User: How can a binder grip a site that mixes a strand's backbone hydrogen-bonding groups with oily and charged side chains? The target comes from the magnesium transporter CorA of Actinomycetes.

Target sequence: MTAFRLTFSPCDLPLDGRLVEVVPGRYDWVHLDLSAPVGEATVWLHYRDAVDPEFLRSLPGTSIARIGVPRREELVAVELPALPGVRLLGTALT

Starting 93-residue minibinder: MSESEEEFLARRAREYNKKFARVNALLGGFISPLLTPDNTIEFLFPDLSKEAYDALMALYEKLEKKYAEKDPELFGLISFAVEIFKETYEKNQ

Backbone model:
């Protein structure tokens, strides 16, 4: 029997363009638990020496987004888009 | 918000687990999702064989036809669980 675990750090933040700091580390995925589904937006992944855009799109029929982290260097923050009426309810990095 | 962190996590677990009970029923035997009191989604995979993978993909096709338009939130959670299964299967090759 194998298990996959995804632990969300709870929060309650507006998607207003703010920078959300993370524990610096190499991650494969950023998971965002959102208050509403998001069809297409941009999130900016802040590494120590780079900032890259990534697509923010909720999984079909959900308000959870999975964002791939392509760089091998440490991710230090996630910059949220400005989406009125949408809140961030939790984060999980794996 | 007047809700404590502990109360928030408990409410969130109850809300998600109502949804996960439906997902578990539809995916019985292949994937067992659960939100634990420490705000963790746990996906249990009893069998990661190729036979289980093929059977799950066939089940997923049936669930897509039945639920993708009818109940997109439910189907989205099913798809999330199946995506995690596929990733776990591939890593265990």
């Amino acid at each position: 029997m194998t298990a996959f675990r995804l632990t969300f750090s709870p929060c309650d933040l507006p998607l207003d363009g703010r920078l959300v700091e993370v524990v610096p580390g190499r991650y494969d995925w950023v998971h965002l638990d959102l208050s509403a589904p998001v069809g297409e937006a941009t999130v900016w992944l802040h590494y120590r020496d780079a900032v890259d855009p990534e697509f923010l799109r909720s999984l079909p029929g959900t308000s959870i987004a999975r964002i791939g982290v392509p760089r091998r260097e440490e991710l230090v923050a996630v910059e949220l888009p400005a989406l009125p009426g949408v809140r961030l309810l939790g984060t999980a990095l794996t | 918000m007047s809700e404590s962190e502990e109360e928030f996590l408990a409410r969130r677990a109850r809300e998600y687990n109502k949804k996960f009970a439906r997902v578990n029923a539809l995916l019985g035997g292949f994937i067992s999702p659960l939100l634990t009191p420490d705000n963790t989604i746990e996906f249990l995979f009893p069998d990661l064989s190729k036979e289980a993978y093929d059977a799950l993909m066939a089940l997923y096709e049936k669930l897509e036809k039945k639920y993708a338009e009818k109940d997109p939130e439910l189907f989205g959670l099913i798809s999330f669980a199946v995506e995690i299964f596929k990733e776990t299967y591939e890593k265990n090759q």

Model: It has to replace the water around polar groups with suitable partners while covering nonpolar surface. All structures and outcomes here are computed predictions, with no binding measured.

Residues are the binder's unless marked as the target's. Each design builds on the best so far, the reference, and its substitutions carry forward only if it does better.

User: Phe8 grazes target Pro10 and Leu89; Leu44 rests on target Ala3. Is p.Phe8Trp + p.Leu44Gln likely to gain or lose affinity?

Model: Likely neither; predicted affinity holds. Trp8 settles against target Leu89, while Gln44 only skims the target's first three residues. A small gain and loss may cancel.

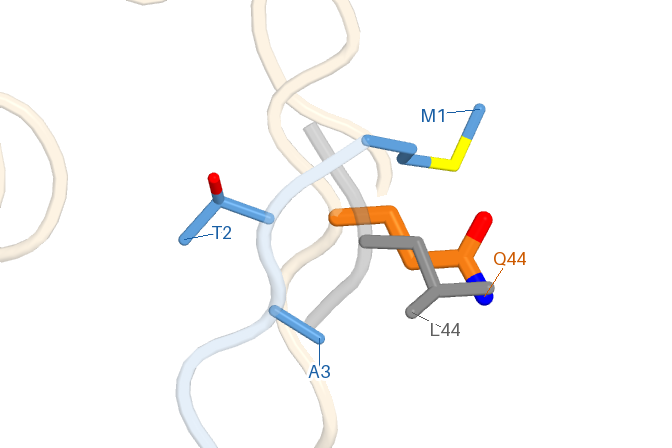
Position 44 in p.Leu44Gln, old side chain gray and new orange, with target Met1, Thr2 and Ala3 in blue. Each close-up shows one of several predicted models, with close polar atoms joined by dashes; the text goes by what most predictions agree on, which may be fewer bonds.

User: Phe75 brushes target Pro60; Phe80 covers target Leu59, Ile64 and Arg66. Does p.Phe75Met + p.Phe80Gly outperform the reference?

Model: No, it is predicted to underperform, and no reliable bound arrangement emerges. Glycine probably leaves that patch uncovered and loosens the helix, though Met75 may contribute.

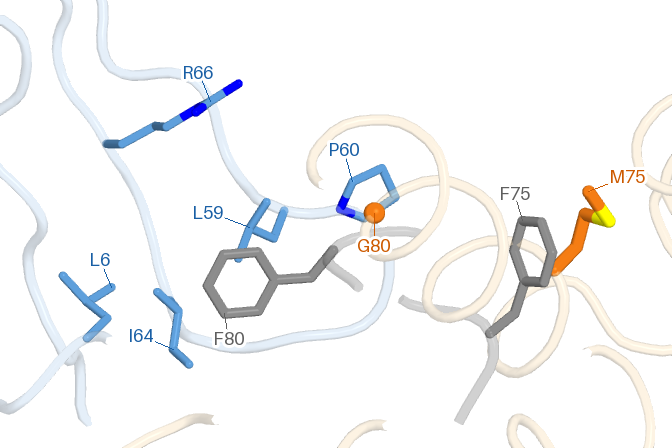
The substitutions p.Phe75Met + p.Phe80Gly, with target Leu59, Pro60, Ile64 and Arg66.

User: Tyr16 hydrogen-bonds to target Asp33 and leans on target Ile64; Leu77 grazes target Thr62. Is binding diminished in p.Tyr16Ala + p.Leu77Asn?

Model: Yes, predicted binding is diminished, with the binder's placement uncertain. Alanine supplies neither ring nor hydroxyl, and asparagine may unsettle its helix.

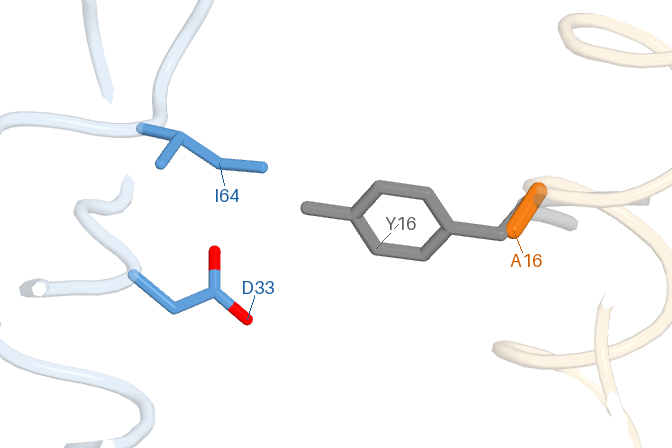
The substitution p.Tyr16Ala, with target Asp33 and Ile64.

User: Arg12 lies against target Asp33 in a salt bridge; Gly76 shares a backbone hydrogen bond with target Pro60. Your verdict on p.Arg12Ile + p.Gly76Val: tighter, looser or the same?

Model: Much looser in the prediction, with no dependable placement. Isoleucine cannot pair with the charge, and valine may crowd the target loop.

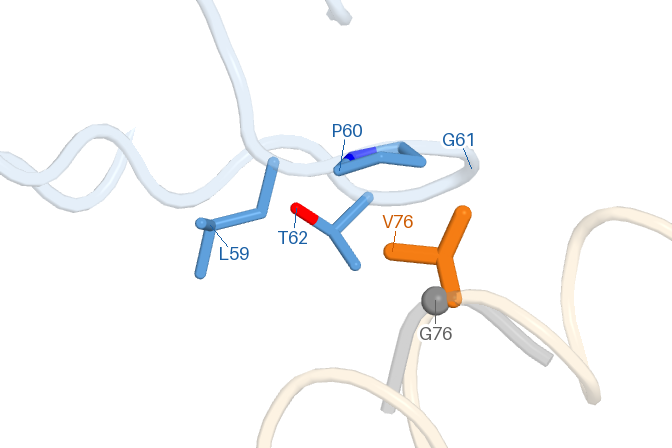
The substitution p.Gly76Val, overlaid on the earlier pose, with target Leu59 through Thr62.

User: Glu42 lies along target Arg5, pairing charges; Phe43 meets target Phe4 through backbone and side chain. Would p.Glu42Asn + p.Phe43Asn bind more strongly or weakly?

Model: Far more weakly, as modelled, and the complex is unresolved. Asparagines remove charge and nonpolar bulk, probably undermining the pairing of binder and target strands.

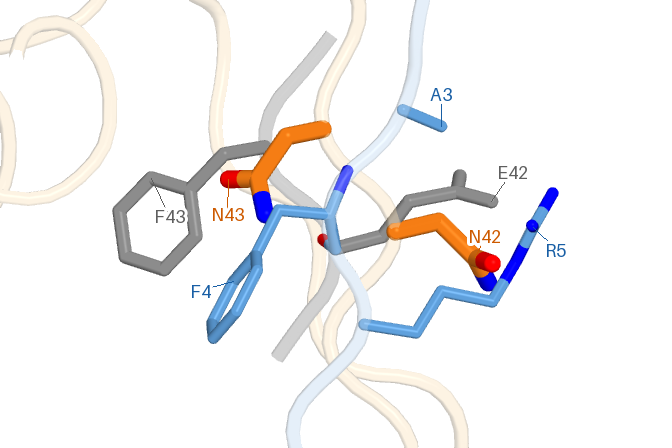
The substitutions p.Glu42Asn + p.Phe43Asn, overlaid on the earlier pose, with target Ala3, Phe4 and Arg5.

User: Thr40 touches target Arg5, Leu6 and Thr7, hydrogen-bonding to the last. Ile41 pairs backbones with target Leu6 and contacts target Phe8. Should p.Thr40Trp + p.Ile41Gln gain or lose affinity?

Model: It is expected to lose a great deal, and no trustworthy pose appears. Tryptophan may be too bulky, and both departing residues have the branched shape that strands favor.

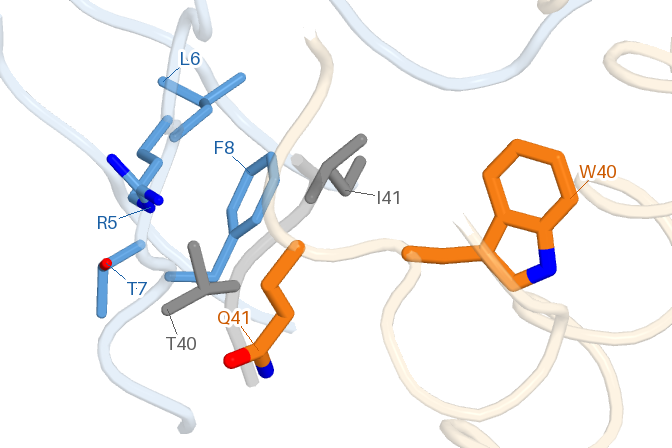
The substitutions p.Thr40Trp + p.Ile41Gln, overlaid on the earlier pose, with target Arg5 through Phe8.

User: Leu35 has no lasting target contact; Phe43 pairs with and rests against target Phe4. Does p.Leu35Trp + p.Phe43Met outperform the reference?

Model: Yes, it is predicted to, and becomes the reference. Trp35 reaches target Phe8, Met43 keeps both interactions with target Phe4, and the binder's own Phe8 settles on target Leu89. Better nonpolar fit may explain this, but neither substitution can be credited alone.

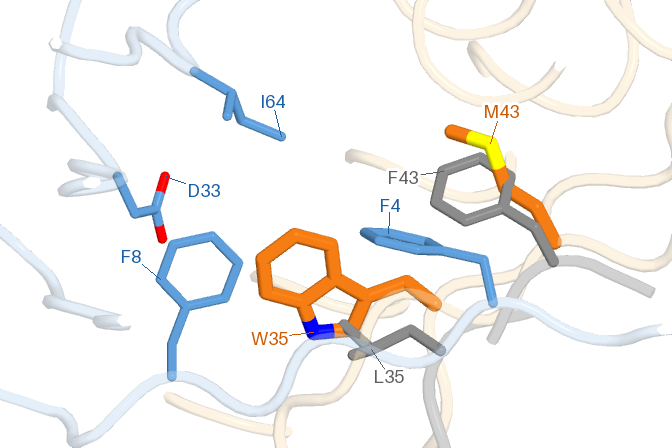
The substitutions p.Leu35Trp + p.Phe43Met, with target Phe4, Phe8, Asp33 and Ile64.

User: Phe45 pairs backbones with target Thr2 and contacts target Phe4; Pro46 rests on target Met1. Does p.Phe45His + p.Pro46Leu diminish binding?

Model: Yes, predicted binding falls sharply. His45 keeps the backbone bond but leans on target Thr2 instead of target Phe4, and Leu46 scarcely reaches target Met1. Backbone pairing apparently needs nonpolar support.

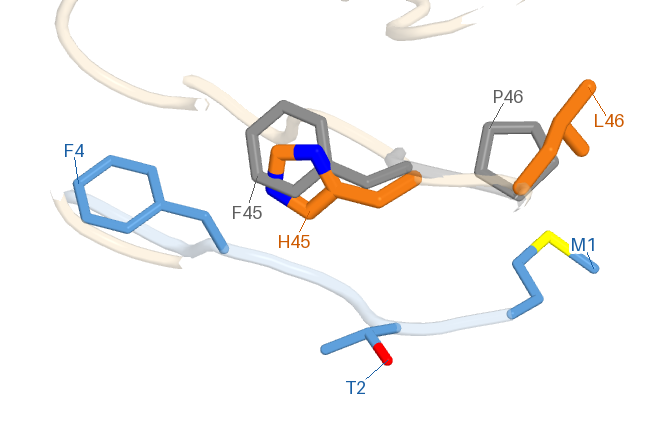
The substitutions p.Phe45His + p.Pro46Leu, with target Met1, Thr2 and Phe4.

User: Asp38 forms a salt bridge with target Arg5; Leu48 sits against target Thr2. Is p.Asp38Ala + p.Leu48Tyr tighter, looser or the same?

Model: Much looser, as computed, without a credible docking. The lost charge pair, an ill-fitting tyrosine or both could be responsible.

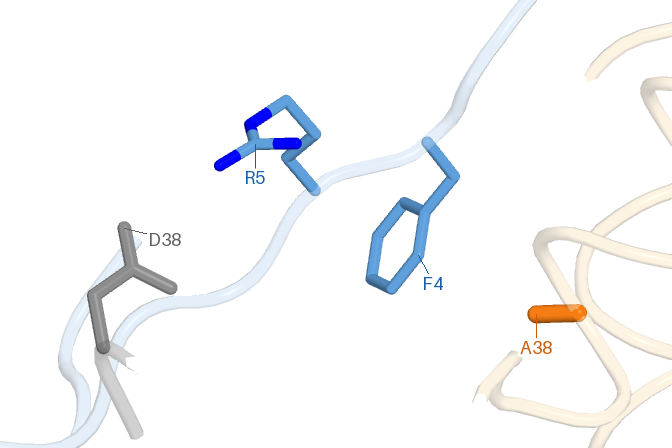
The substitution p.Asp38Ala, overlaid on the earlier pose, with target Phe4 and Arg5.

User: Tyr16 now hydrogen-bonds to target Asp33 and Ser63 and touches target Ile64. Ile41 pairs with target Leu6 and contacts target Phe8. Is p.Tyr16Phe + p.Ile41Tyr stronger or weaker?

Model: Weaker, by prediction. Phe16 merely grazes target Thr62. Tyr41 keeps its backbone bond but shifts its packing to target Leu6, which Thr40 stops touching. The missing hydroxyl and rearranged packing are both plausible causes.

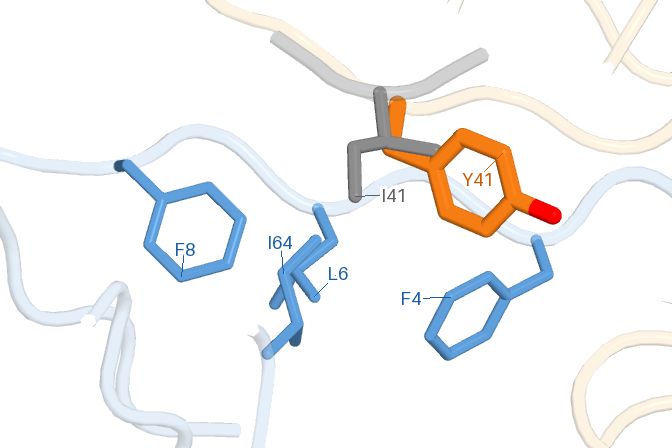
The substitution p.Ile41Tyr, with target Phe4, Leu6, Phe8 and Ile64.

User: Trp35 rests on target Phe8; Glu90 has no persistent target contact. Is p.Trp35Tyr + p.Glu90Asp likely to gain or lose affinity?

Model: Neither; modelled affinity holds. Tyr35 only brushes target Phe8 and Asp33, and Tyr16 loses its bond to target Ser63. That bond and the tryptophan's packing both seem dispensable.

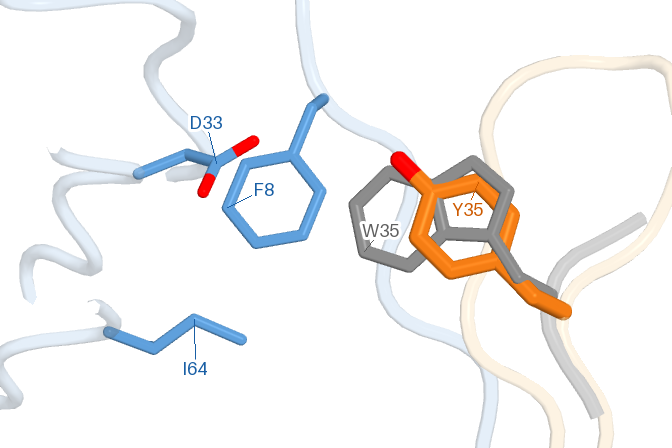
The substitution p.Trp35Tyr, with target Phe8, Asp33 and Ile64.

User: Asn39 hydrogen-bonds to the backbone of target Phe8 through both backbone and side chain. Gly76 now skims target Leu59, Pro60 and Thr62. Does p.Asn39His + p.Gly76Phe outperform the reference?

Model: No, it is predicted to fall far short, with no settled pose. Histidine may miss asparagine's bonding geometry, and phenylalanine, like valine, may not fit beside the target loop.

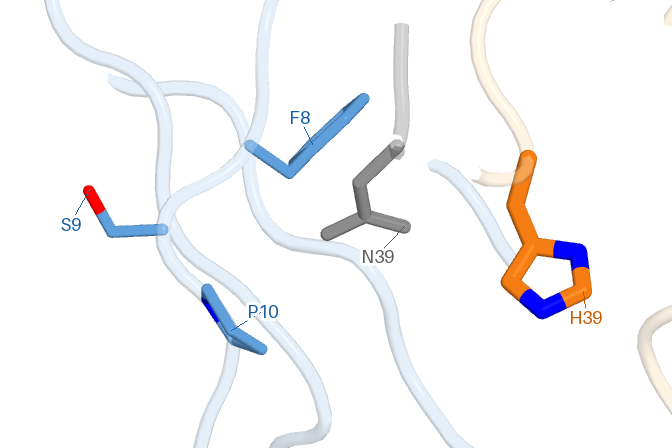
The substitution p.Asn39His, overlaid on the earlier pose, with target Phe8, Ser9 and Pro10.

User: Tyr16 engages target Asp33, Ser63 and Ile64; Trp35 meets target Phe8. Is binding diminished in p.Tyr16Trp + p.Trp35Met?

Model: No, predicted binding is about unchanged. Trp16 lies on target Ile64 without the hydrogen bonds, Met35 finds no stable contact, and binder Phe8 leaves target Leu89. A large ring at 16 may suffice, but the contacts do not fully explain this tolerance.

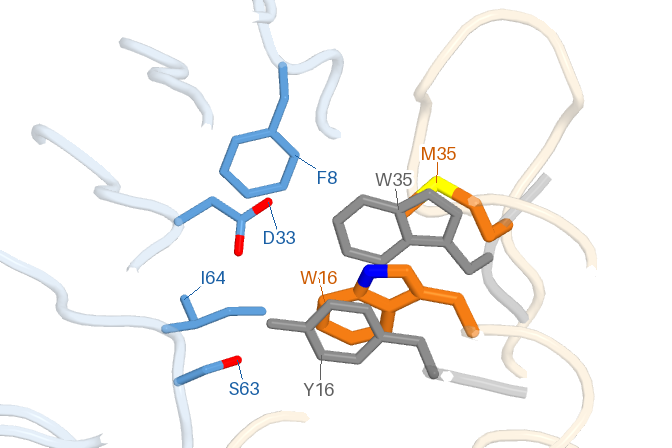
The substitutions p.Tyr16Trp + p.Trp35Met, with target Phe8, Asp33, Ser63 and Ile64.

User: Asn39 bonds to the backbone of target Phe8; Glu83 just reaches target Arg66. What is the verdict on p.Asn39Tyr + p.Glu83Tyr?

Model: Much looser in the model, with placement unreliable. Another setback on replacing Asn39 suggests its small amide matters, although neither design isolates it.

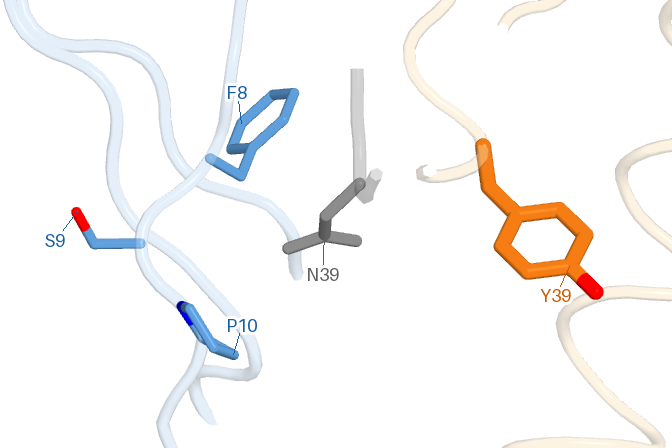
The substitution p.Asn39Tyr, overlaid on the earlier pose, with target Phe8, Ser9 and Pro10.

User: Trp35 contacts target Phe8; Glu87 forms a salt bridge with target Arg66. Would p.Trp35Lys + p.Glu87Met be stronger or weaker?

Model: Far weaker, as predicted. Lys35 has no regular target partner, Met87 only grazes target Trp29, Arg66 and Thr94, and Met43 loses its packing against target Phe4. Since position 35 has tolerated losing contact, the broken salt bridge or lysine's added charge is the likelier cause.

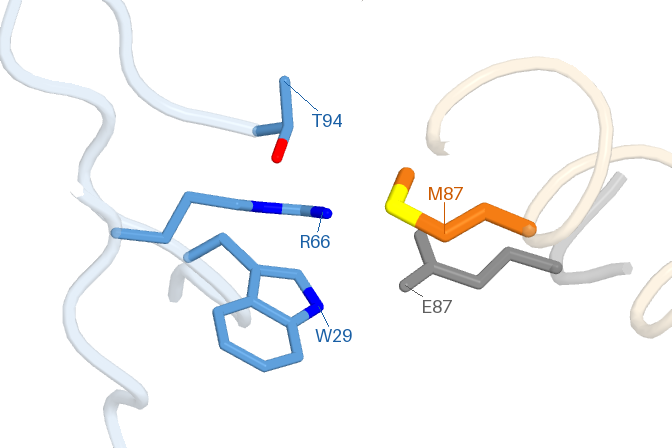
The substitution p.Glu87Met, with target Trp29, Arg66 and Thr94.

User: Glu42 pairs charges with target Arg5; Leu48 touches target Thr2. Should p.Glu42Gly + p.Leu48Gly gain or lose affinity?

Model: A large loss is expected, and the bound geometry is unclear. Glycines remove both side chains and probably make the strand and following loop too flexible.

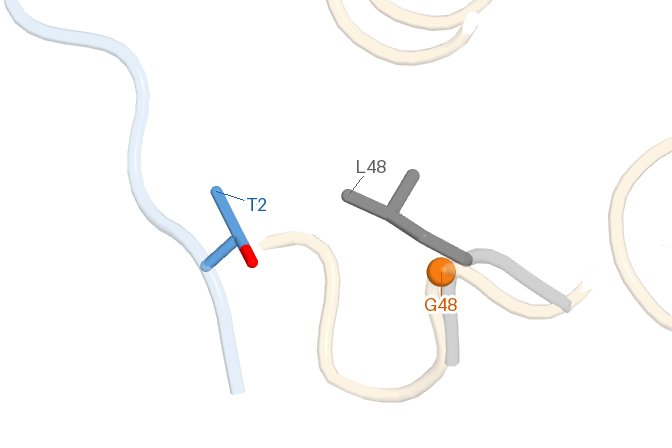
The substitution p.Leu48Gly, overlaid on the earlier pose, with target Thr2.

User: Tyr16 contacts target Asp33, Ser63 and Ile64; Glu73 lies against target Gly61. Does p.Tyr16Asp + p.Glu73Asn outperform the reference?

Model: No, its computed performance is far lower, with no convincing complex. Aspartate removes the ring and may repel target Asp33; the share due to Asn73 is unknown.

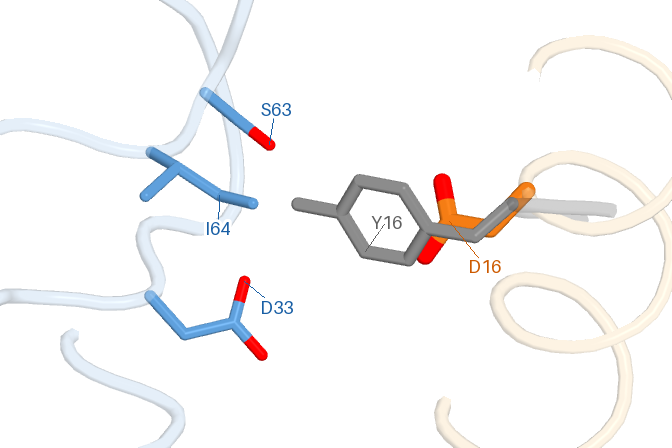
The substitution p.Tyr16Asp, overlaid on the earlier pose, with target Asp33, Ser63 and Ile64.

User: Glu5 brushes target Pro10; Ala81 makes no sustained target contact. Does p.Glu5Leu + p.Ala81Val diminish binding?

Model: No, predicted binding is greatly enhanced, making this the reference. Leu5 rests against target Asp12, Val81 still lacks a steady target contact, and Tyr16 shifts its packing from target Ile64 to target Thr62. Removing a negative charge near target Asp12 may ease repulsion, and valine may improve the binder's internal packing. Their contributions cannot be separated.

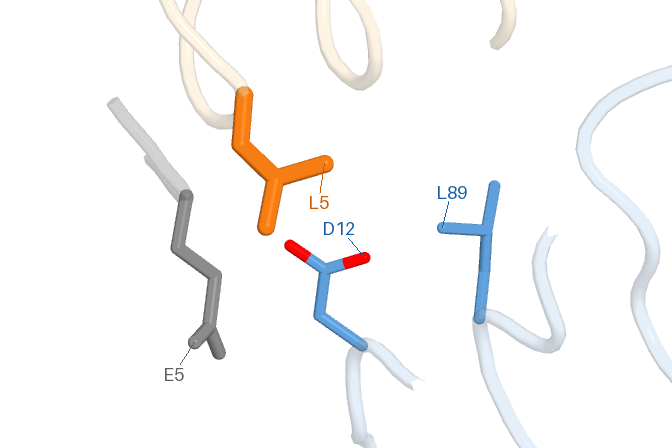
The substitution p.Glu5Leu, with the earlier binder overlaid on the new pose, beside target Asp12 and Leu89.

User: Which design is best overall, and what does this target want?

Model: The best carries p.Glu5Leu + p.Leu35Trp + p.Phe43Met + p.Ala81Val. It is predicted to bind far better than the start, with a confidently modelled interface.

Final sequence: MSESLEEFLARRAREYNKKFARVNALLGGFISPLWTPDNTIEMLFPDLSKEAYDALMALYEKLEKKYAEKDPELFGLISFVVEIFKETYEKNQ

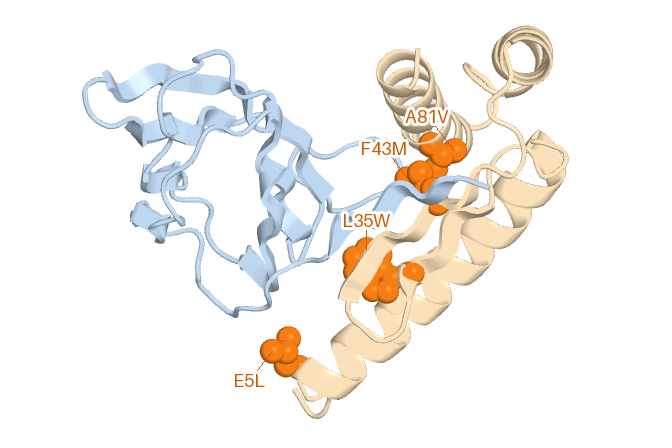
The whole final complex, target pale blue and binder pale orange, with side chains that differ from the start as orange spheres.

The predictions favor a binder strand, residues 39 to 45, paired along target Thr2 to Phe8. They favor small hydrogen-bonding side chains at Asn39 and Thr40, and nonpolar cover from Ile41 over target Phe8 and from Met43, Phe45 and Ile84 over target Phe4. Pro46, Leu48 and Phe80 extend that packing.

Around it, they favor complementary charges: Asp38 and Glu42 for target Arg5, Glu87 for target Arg66, and Arg12 for target Asp33. Leu5 and Val81 are favored together. In the combinations tried, position 16 accepts tyrosine or tryptophan, and position 35 tryptophan, tyrosine or methionine.

Because substitutions come in pairs, individual preferences remain inferences. The predictions argue against bulk at Gly76 or Asn39, glycine in place of contacting side chains, polar replacements for the strand residues covering target Phe4 and Phe8, and broken salt bridges.